The binder covers a mostly helical patch on a SnoaL-like protein from Panacagrimonas perspica. Alanines, glycines and exposed backbone make up much of this surface, with a proline-containing loop alongside and an arginine and a glutamate supplying charge. The binder is an antibody Fv, numbered sequentially along each chain. All structures and outcomes here are computational estimates, with no measurement behind them.

Target sequence: MSRNRETPLDKLLSAVQAGSVEGALAYLAPDARVRGSSEKQDTERPLAAFLRELIAGNPALVVRIRRSFRGGTRGVAQVTLDGLQSLPGSDAANVAGMWIDQAWVAVDRDGRIETLELHWCREQWARRREVHVHGPAAEAA

Starting design: VH: EVQLVQSGAEVKKPGSSVKVSCKASGYPLSESVVHWVRQAPGQSLEWIGYIFPGLDMIDYNQKFKNRATLTVDNPTNTAYMELSSLRSEDTAFYYCVNQRQQLLYWGQGTLVTVSS VL: DIQLTQSPSTLSASVGDRVTITCRASESISKYNVNYLTWFQQKPGKAPKLLMYAASKLMSGVPSRFSGSGSGTEFTLTISSLQPDDFATYYCQQTLETPYSFGQGTKVEVK

This is the structural model for those sequences.
Amino acid sequence: MSRNRETPLDKLLSAVQAGSVEGALAYLAPDARVRGSSEKQDTERPLAAFLRELIAGNPALVVRIRRSFRGGTRGVAQVTLDGLQSLPGSDAANVAGMWIDQAWVAVDRDGRIETLELHWCREQWARRREVHVHGPAAEAA
Amino acid sequence: EVQLVQSGAEVKKPGSSVKVSCKASGYPLSESVVHWVRQAPGQSLEWIGYIFPGLDMIDYNQKFKNRATLTVDNPTNTAYMELSSLRSEDTAFYYCVNQRQQLLYWGQGTLVTVSS
Amino acid sequence: DIQLTQSPSTLSASVGDRVTITCRASESISKYNVNYLTWFQQKPGKAPKLLMYAASKLMSGVPSRFSGSGSGTEFTLTISSLQPDDFATYYCQQTLETPYSFGQGTKVEVK
Repeated sequence: MSRNRETPLDKLLSAVQAGSVEGALAYLAPDARVRGSSEKQDTERPLAAFLRELIAGNPALVVRIRRSFRGGTRGVAQVTLDGLQSLPGSDAANVAGMWIDQAWVAVDRDGRIETLELHWCREQWARRREVHVHGPAAEAA
Repeated sequence: EVQLVQSGAEVKKPGSSVKVSCKASGYPLSESVVHWVRQAPGQSLEWIGYIFPGLDMIDYNQKFKNRATLTVDNPTNTAYMELSSLRSEDTAFYYCVNQRQQLLYWGQGTLVTVSS
Repeated sequence: DIQLTQSPSTLSASVGDRVTITCRASESISKYNVNYLTWFQQKPGKAPKLLMYAASKLMSGVPSRFSGSGSGTEFTLTISSLQPDDFATYYCQQTLETPYSFGQGTKVEVK
């Protein structure tokens, strides 16, 4: 059942949860960009490419929306991406079975997302990934 | 486990309509994509269309766009495919398919026979 | 619309044989490092069963004797050592864009 007050970001996240590439792309402006997807320094890339890689790489992905809200032209969602096999912008071999907490901030115009910013703690992710690959001893180091 | 149970076989006359139901358990159809696929006896699979209720999205294979109607009834968690102006070449098994990520859950199929 | 052509249409084989089935797309179905090609197995009187997605990724519970490869317009499904349970019809499907077309099928039958 659709909600009358859903933001384009809410709809995008629903499509990602369903594994619907067409649903995810339906709410993008032409040439929409994503920032902050890389584990390294902030880079910008096509949002469509990011979404396709996220969906295709994660056959058991669970998107948990902890909070979502709107501030002006921005939709904000605090999400957990769980059941990962890969994370675009990170080493895919090192993330199988992990989860990540992120804040997704979308700027939209005319019902379409122009930019998506991903906010997450890269230091904490790298440490958790190191423990995931090598076990608790790596955390102490 | 998601289970899809479809309505029983139907025999129809040319020019009539058929409505096949597909009741899901184990997952709300409103949060998933439901595809419909048919297979004439001894033939290949043919994609009819999908409905994504949560986004109010529907798309049809152009071959069926003027004859097929896909709906989902959220309270009963049941998908429907209606095909009008039936012809003998519409004789086929009709399947509903629930997509959750890369996971596909198929109904058992519904044979629709169109003969005069 | 994207057309898929499988070859061969029918294949006679014995238990233990290596079986290769080809699926050719009328245009590339590889995009953003993803191959939008799915393989199904269907036995008489049953709904198709998903074997693998993204051309090469096996579904849980599918025996490791099944493998897939390819990119662009050319894809293959290989059964390394055919078992009695593998006599069935195999279909490829593209999922890049609607209509999500299927190949015409390849029937693998007892020699």

At the start, CDR-H2 lies against the target between A15 and Y27, CDR-H3 reaches the backbone of target residues 16–19 and the P59 loop, and CDR-L1 faces the helix carrying target R52. Each variant is built on the current lead and compared with it, beginning with this design.

## Variant 1: heavy-chain F52→V

Heavy-chain F52, in CDR-H2, rests on target A15, A18 and S20. With valine there, the variant scores far below the starting design and is dropped. No reliable bound structure emerges, so the reason is an inference: these small target residues probably leave room for a broad ring, and valine is too short to cover them.

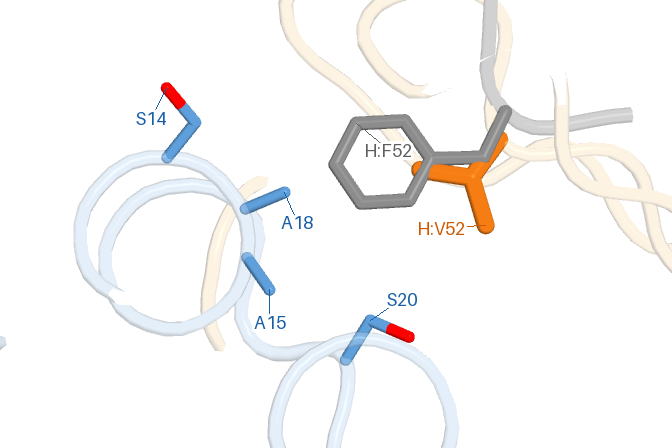
Heavy-chain F52→V, with the old side chain in gray, the new one in orange, and target S14, A15, A18 and S20 in blue. The close-ups each come from a single predicted structure, whose polar contacts are dashed; the text follows the consensus of the predictions, so the two can differ.

## Variant 2: heavy-chain L55→W

In the same loop, heavy-chain L55 packs against target G23 and Y27. Tryptophan is predicted to be severely damaging and is not kept. The complex can no longer be modelled with confidence. Both residues are hydrophobic, so the likely problem is fitting a large, rigid indole where leucine sits.

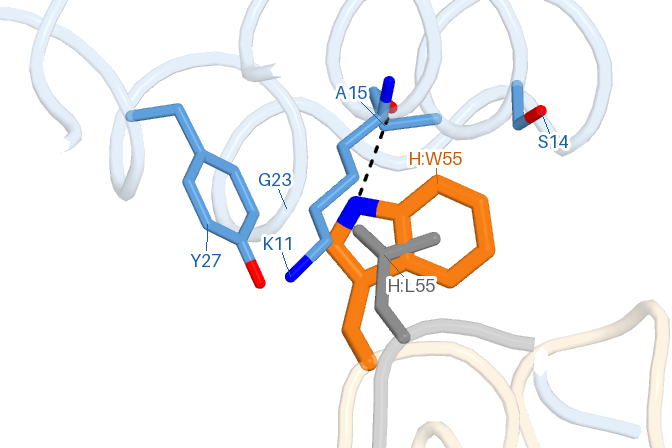
Heavy-chain L55→W beside target K11, S14, A15, G23 and Y27.

## Variant 3: heavy-chain Y27→L

Heavy-chain Y27, in CDR-H1, only grazes target Q17. The variant scores about level with the starting design, which remains the current lead. Leucine makes no lasting target contact, suggesting that the ring adds little to the interface. Heavy-chain L55 picks up packing on target K11 and A15, with no evident benefit.

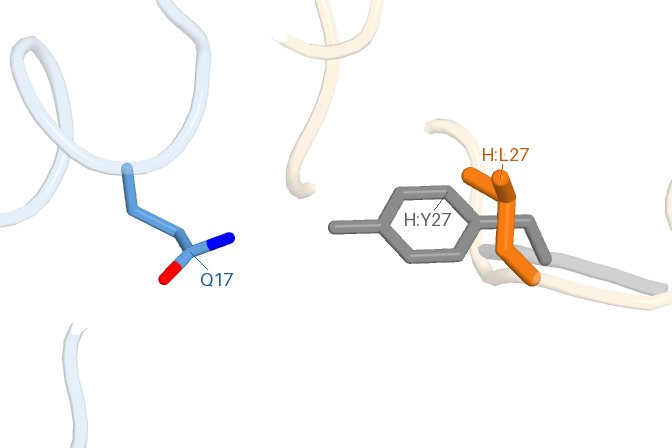
Heavy-chain Y27→L near target Q17.

## Variant 4: light-chain K31→M

Light-chain K31, in CDR-L1, holds its positive charge close to target R52. The methionine variant outperforms the starting design in silico and becomes the current lead.

Methionine packs against R52, probably relieving repulsion while keeping a long, flexible chain that can lie along the arginine. Heavy-chain L55 also gains contact with target K11 and A15, but it does so in variant 3 without an improvement, which makes the local change the likelier explanation.

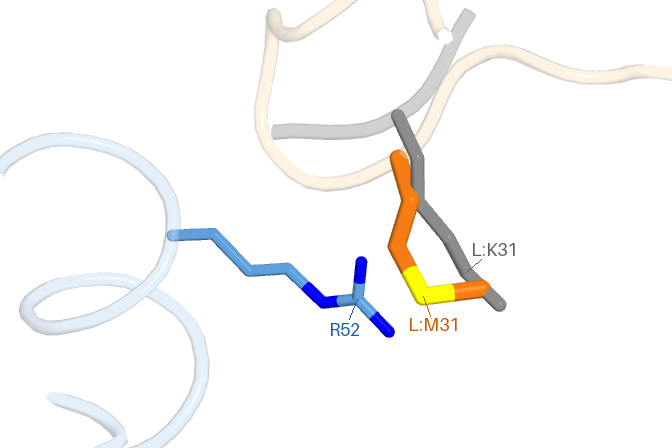
Light-chain K31→M next to target R52.

## Variant 5: light-chain Y32→W

In the current lead, neighbouring light-chain Y32 lies across target P46, A48, A49 and R52. Tryptophan underperforms in silico, so tyrosine stays. The new ring keeps only A49 and R52, and light-chain V34 and Y36 both stop packing on R52. The added bulk may disturb how the whole loop gathers around that arginine.

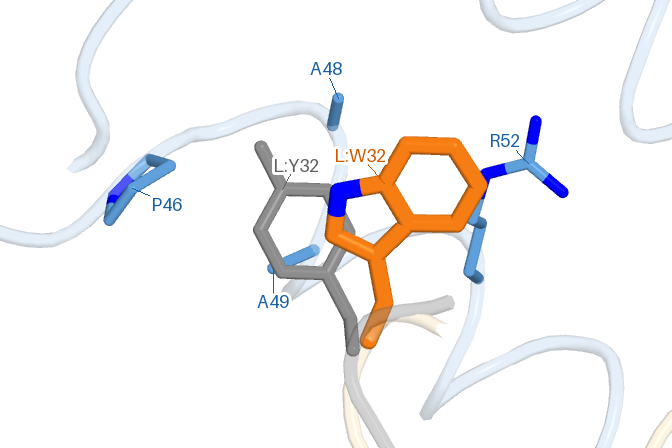
Light-chain Y32→W with target P46, A48, A49 and R52.

## Variant 6: heavy-chain Q101→V

Heavy-chain Q101, in CDR-H3, hydrogen-bonds to the backbone of target V16 and Q17, shares a backbone-to-backbone hydrogen bond with A18, and touches P59 and L61. Valine is predicted to be advantageous and joins light-chain M31 in the current lead.

The bonds to V16 and Q17 disappear, while the one to A18, which needs no side chain, survives. Valine nestles among target G19, I55, P59 and L61. Elsewhere, heavy-chain Q102 gains a hydrogen bond to the backbone of target I55, heavy-chain L103 meets target A60, and heavy-chain Y50 packs against target E22. A compact hydrophobic group seems to suit this largely nonpolar spot, and may let the rest of CDR-H3 settle closer.

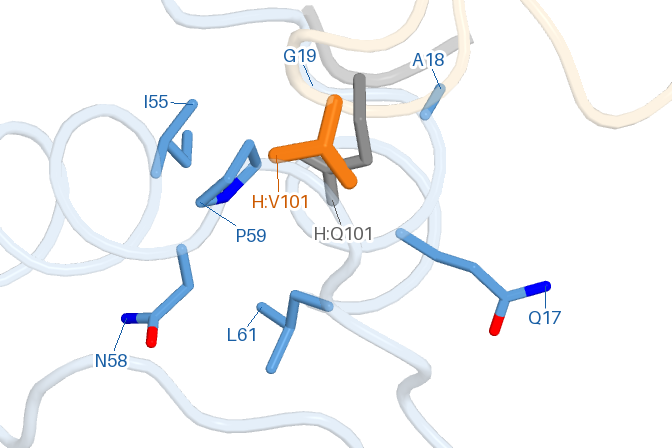
Heavy-chain Q101→V among target Q17, A18, G19, I55, P59 and L61.

## Variant 7: heavy-chain S30→T

Heavy-chain S30, in CDR-H1, has no consistent contact with the target. Threonine is predicted to be tolerated, without a gain, and is not carried forward. It makes no stable contact either, so its extra methyl group presumably has nothing to bury against.

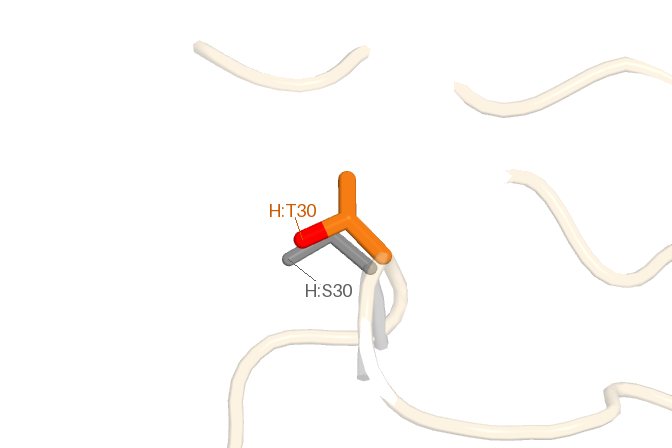
Heavy-chain S30→T, with no target residue near enough to be drawn.

## Variant 8: heavy-chain G54→E

Heavy-chain G54 lies within CDR-H2 but does not steadily engage the target. The glutamate variant scores about the same as the current lead, which stands. The new side chain forms a salt bridge with target R3, and both hydrogen-bonds to and packs against S14. The cost of desolvating and ordering a flexible, charged group may cancel what these contacts offer.

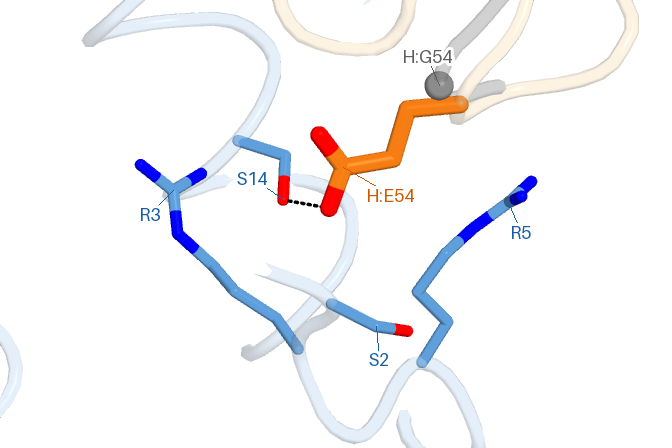
Heavy-chain G54→E with target S2, R3, R5 and S14.

## Variant 9: light-chain L96→N

Light-chain L96, in CDR-L3, just brushes target R52. Asparagine is expected neither to help nor to hurt, and leucine stays. The new residue finds no steady target partner. Meanwhile, heavy-chain Y50 loses its hydrogen bond and packing with target E22, and heavy-chain D59 no longer sits near that like charge. The loss and the relief could offset each other.

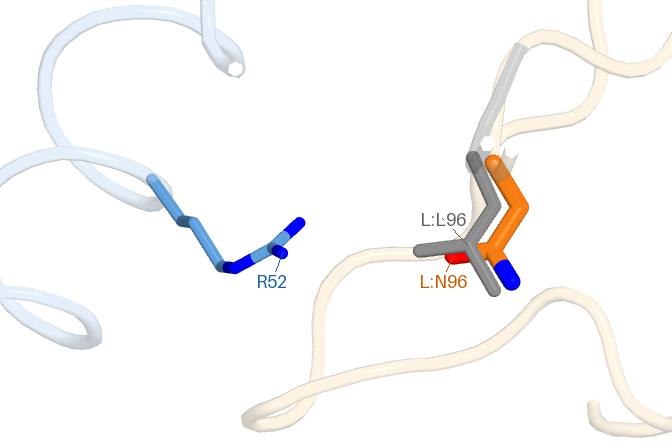
Light-chain L96→N near target R52.

## Variant 10: heavy-chain L55→E

Heavy-chain L55 now contacts target K11, A15 and G23. Glutamate is expected to hurt badly and is discarded. There is no dependable model of this complex, but a carboxylate would probably be poorly solvated against alanine and glycine, even with a lysine nearby. Taken with the tryptophan result, this suggests that the site needs both moderate size and nonpolar character.

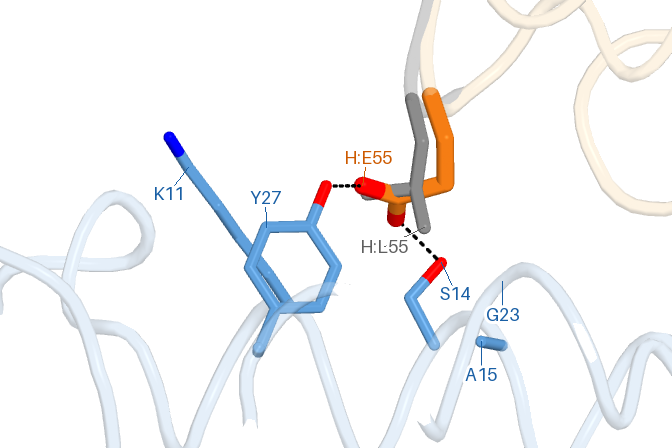
Heavy-chain L55→E beside target K11, S14, A15, G23 and Y27.

## Variant 11: light-chain Y53→F

Light-chain Y53 is a framework residue that leans on target P59. Phenylalanine scores on a par with the current lead and is not adopted. Its ring keeps the proline contact, so the tyrosine hydroxyl appears dispensable.

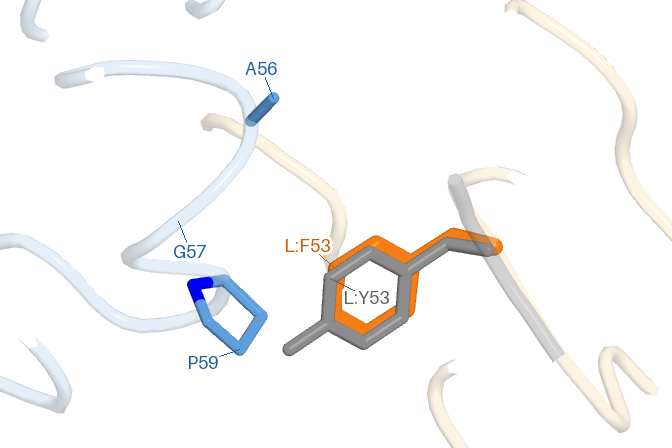
Light-chain Y53→F facing target A56, G57 and P59.

## Variant 12: light-chain Y53→L

This substitution replaces the same ring over target P59 with an aliphatic side chain. It is predicted to be tolerated but no better, leaving tyrosine in place. Leucine still packs on P59, so aromaticity seems unnecessary. Nearby, heavy-chain Q102 gains packing on target I55 and A56 and a hydrogen bond to the A56 backbone, while heavy-chain V101 loses I55, a reshuffle with no apparent net effect.

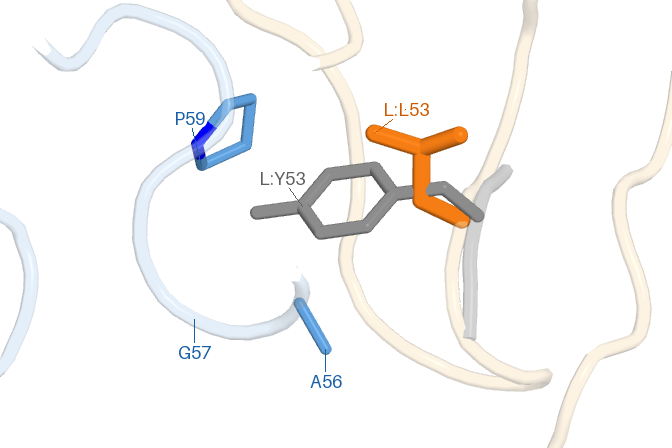
Light-chain Y53→L facing target A56, G57 and P59.

## Variant 13: heavy-chain Q99→S

Heavy-chain Q99, in CDR-H3, hydrogen-bonds to the backbone of target G19. The serine variant underperforms the current lead in silico by a wide margin, so glutamine stays.

Serine loses that bond and makes only glancing contact with target A18. Heavy-chain V101 also comes off target L61, and heavy-chain Q102 loses its bond to the backbone of target I55. Serine is polar too, but probably lacks the reach for an anchoring bond that helps position the whole loop.

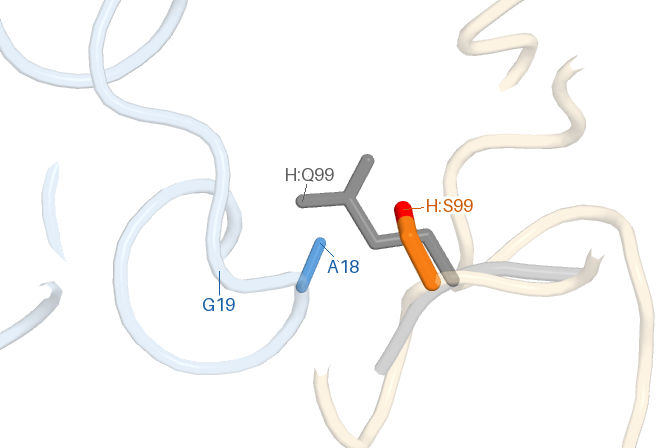
Heavy-chain Q99→S next to target A18 and G19.

## Variant 14: heavy-chain E31→D

Heavy-chain E31, in CDR-H1, has marginal contact with target A18. Shortening it to aspartate is predicted to be neutral, and the current lead is unchanged. Aspartate forms a salt bridge with target R3. As in variant 8, pairing with this arginine brings no gain, perhaps because it lies near the target's N-terminus at the edge of the interface.

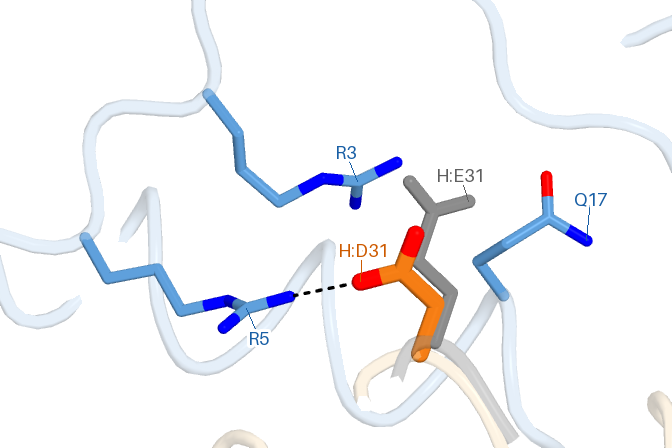
Heavy-chain E31→D with target R3, R5 and Q17.

## Variant 15: light-chain Y32→D

Light-chain Y32 packs against target A48, A49 and R52 in the current lead. The aspartate variant scores above that design and replaces it.

Aspartate keeps the packing on A49 and R52 and adds a salt bridge to R52. The A48 contact goes, as does that between light-chain V34 and target E53. Charge pairing with an arginine already surrounded by CDR-L1 plausibly outweighs those losses. This fits the tryptophan result, since in both cases the outcome follows how well the loop engages R52.

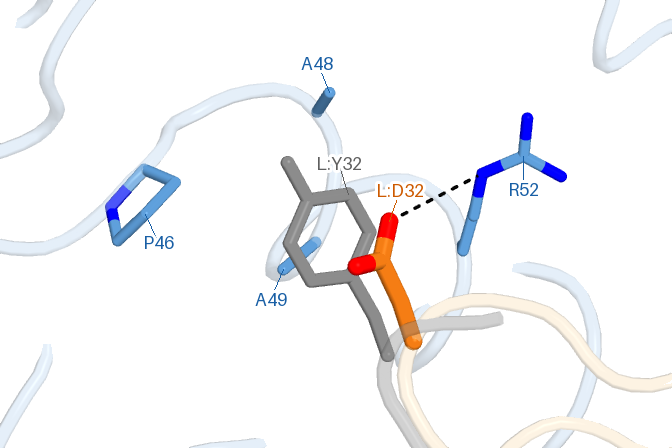
Light-chain Y32→D with target P46, A48, A49 and R52.

## The resulting design and what the target favors

The best design combines light-chain K31→M/Y32→D with heavy-chain Q101→V. It scores far above the starting design in silico, and its interface is predicted with confidence.

Final sequence: VH: EVQLVQSGAEVKKPGSSVKVSCKASGYPLSESVVHWVRQAPGQSLEWIGYIFPGLDMIDYNQKFKNRATLTVDNPTNTAYMELSSLRSEDTAFYYCVNQRVQLLYWGQGTLVTVSS VL: DIQLTQSPSTLSASVGDRVTITCRASESISMDNVNYLTWFQQKPGKAPKLLMYAASKLMSGVPSRFSGSGSGTEFTLTISSLQPDDFATYYCQQTLETPYSFGQGTKVEVK

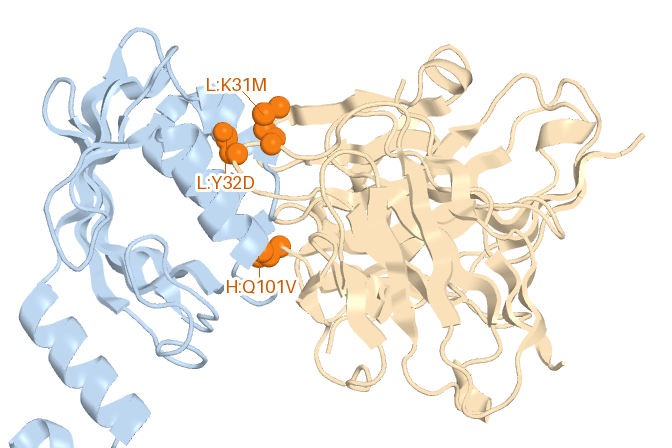
The whole final complex, with the target in pale blue, the binder in pale orange, and side chains that differ from the start as orange spheres.

The predictions favor a binder that holds three areas. Over target A15, A18, S20 and G23, they favor a broad ring at heavy-chain 52 and a medium-sized hydrophobic residue at heavy-chain 55. Between target G19 and the P59 loop, they favor glutamine at heavy-chain 99 to reach the backbone, with a compact nonpolar residue at heavy-chain 101. Around target R52, they favor a neutral, flexible side chain at light-chain 31 and a small acidic one at light-chain 32.

Light-chain 53 is more forgiving, accepting tyrosine, phenylalanine or leucine against target P59, and salt bridges to target R3 bring no predicted benefit. The things to avoid, on this computed evidence, are positive charge at light-chain 31, extra bulk at light-chain 32, a very large or acidic residue at heavy-chain 55, and short side chains at heavy-chain 52 or 99.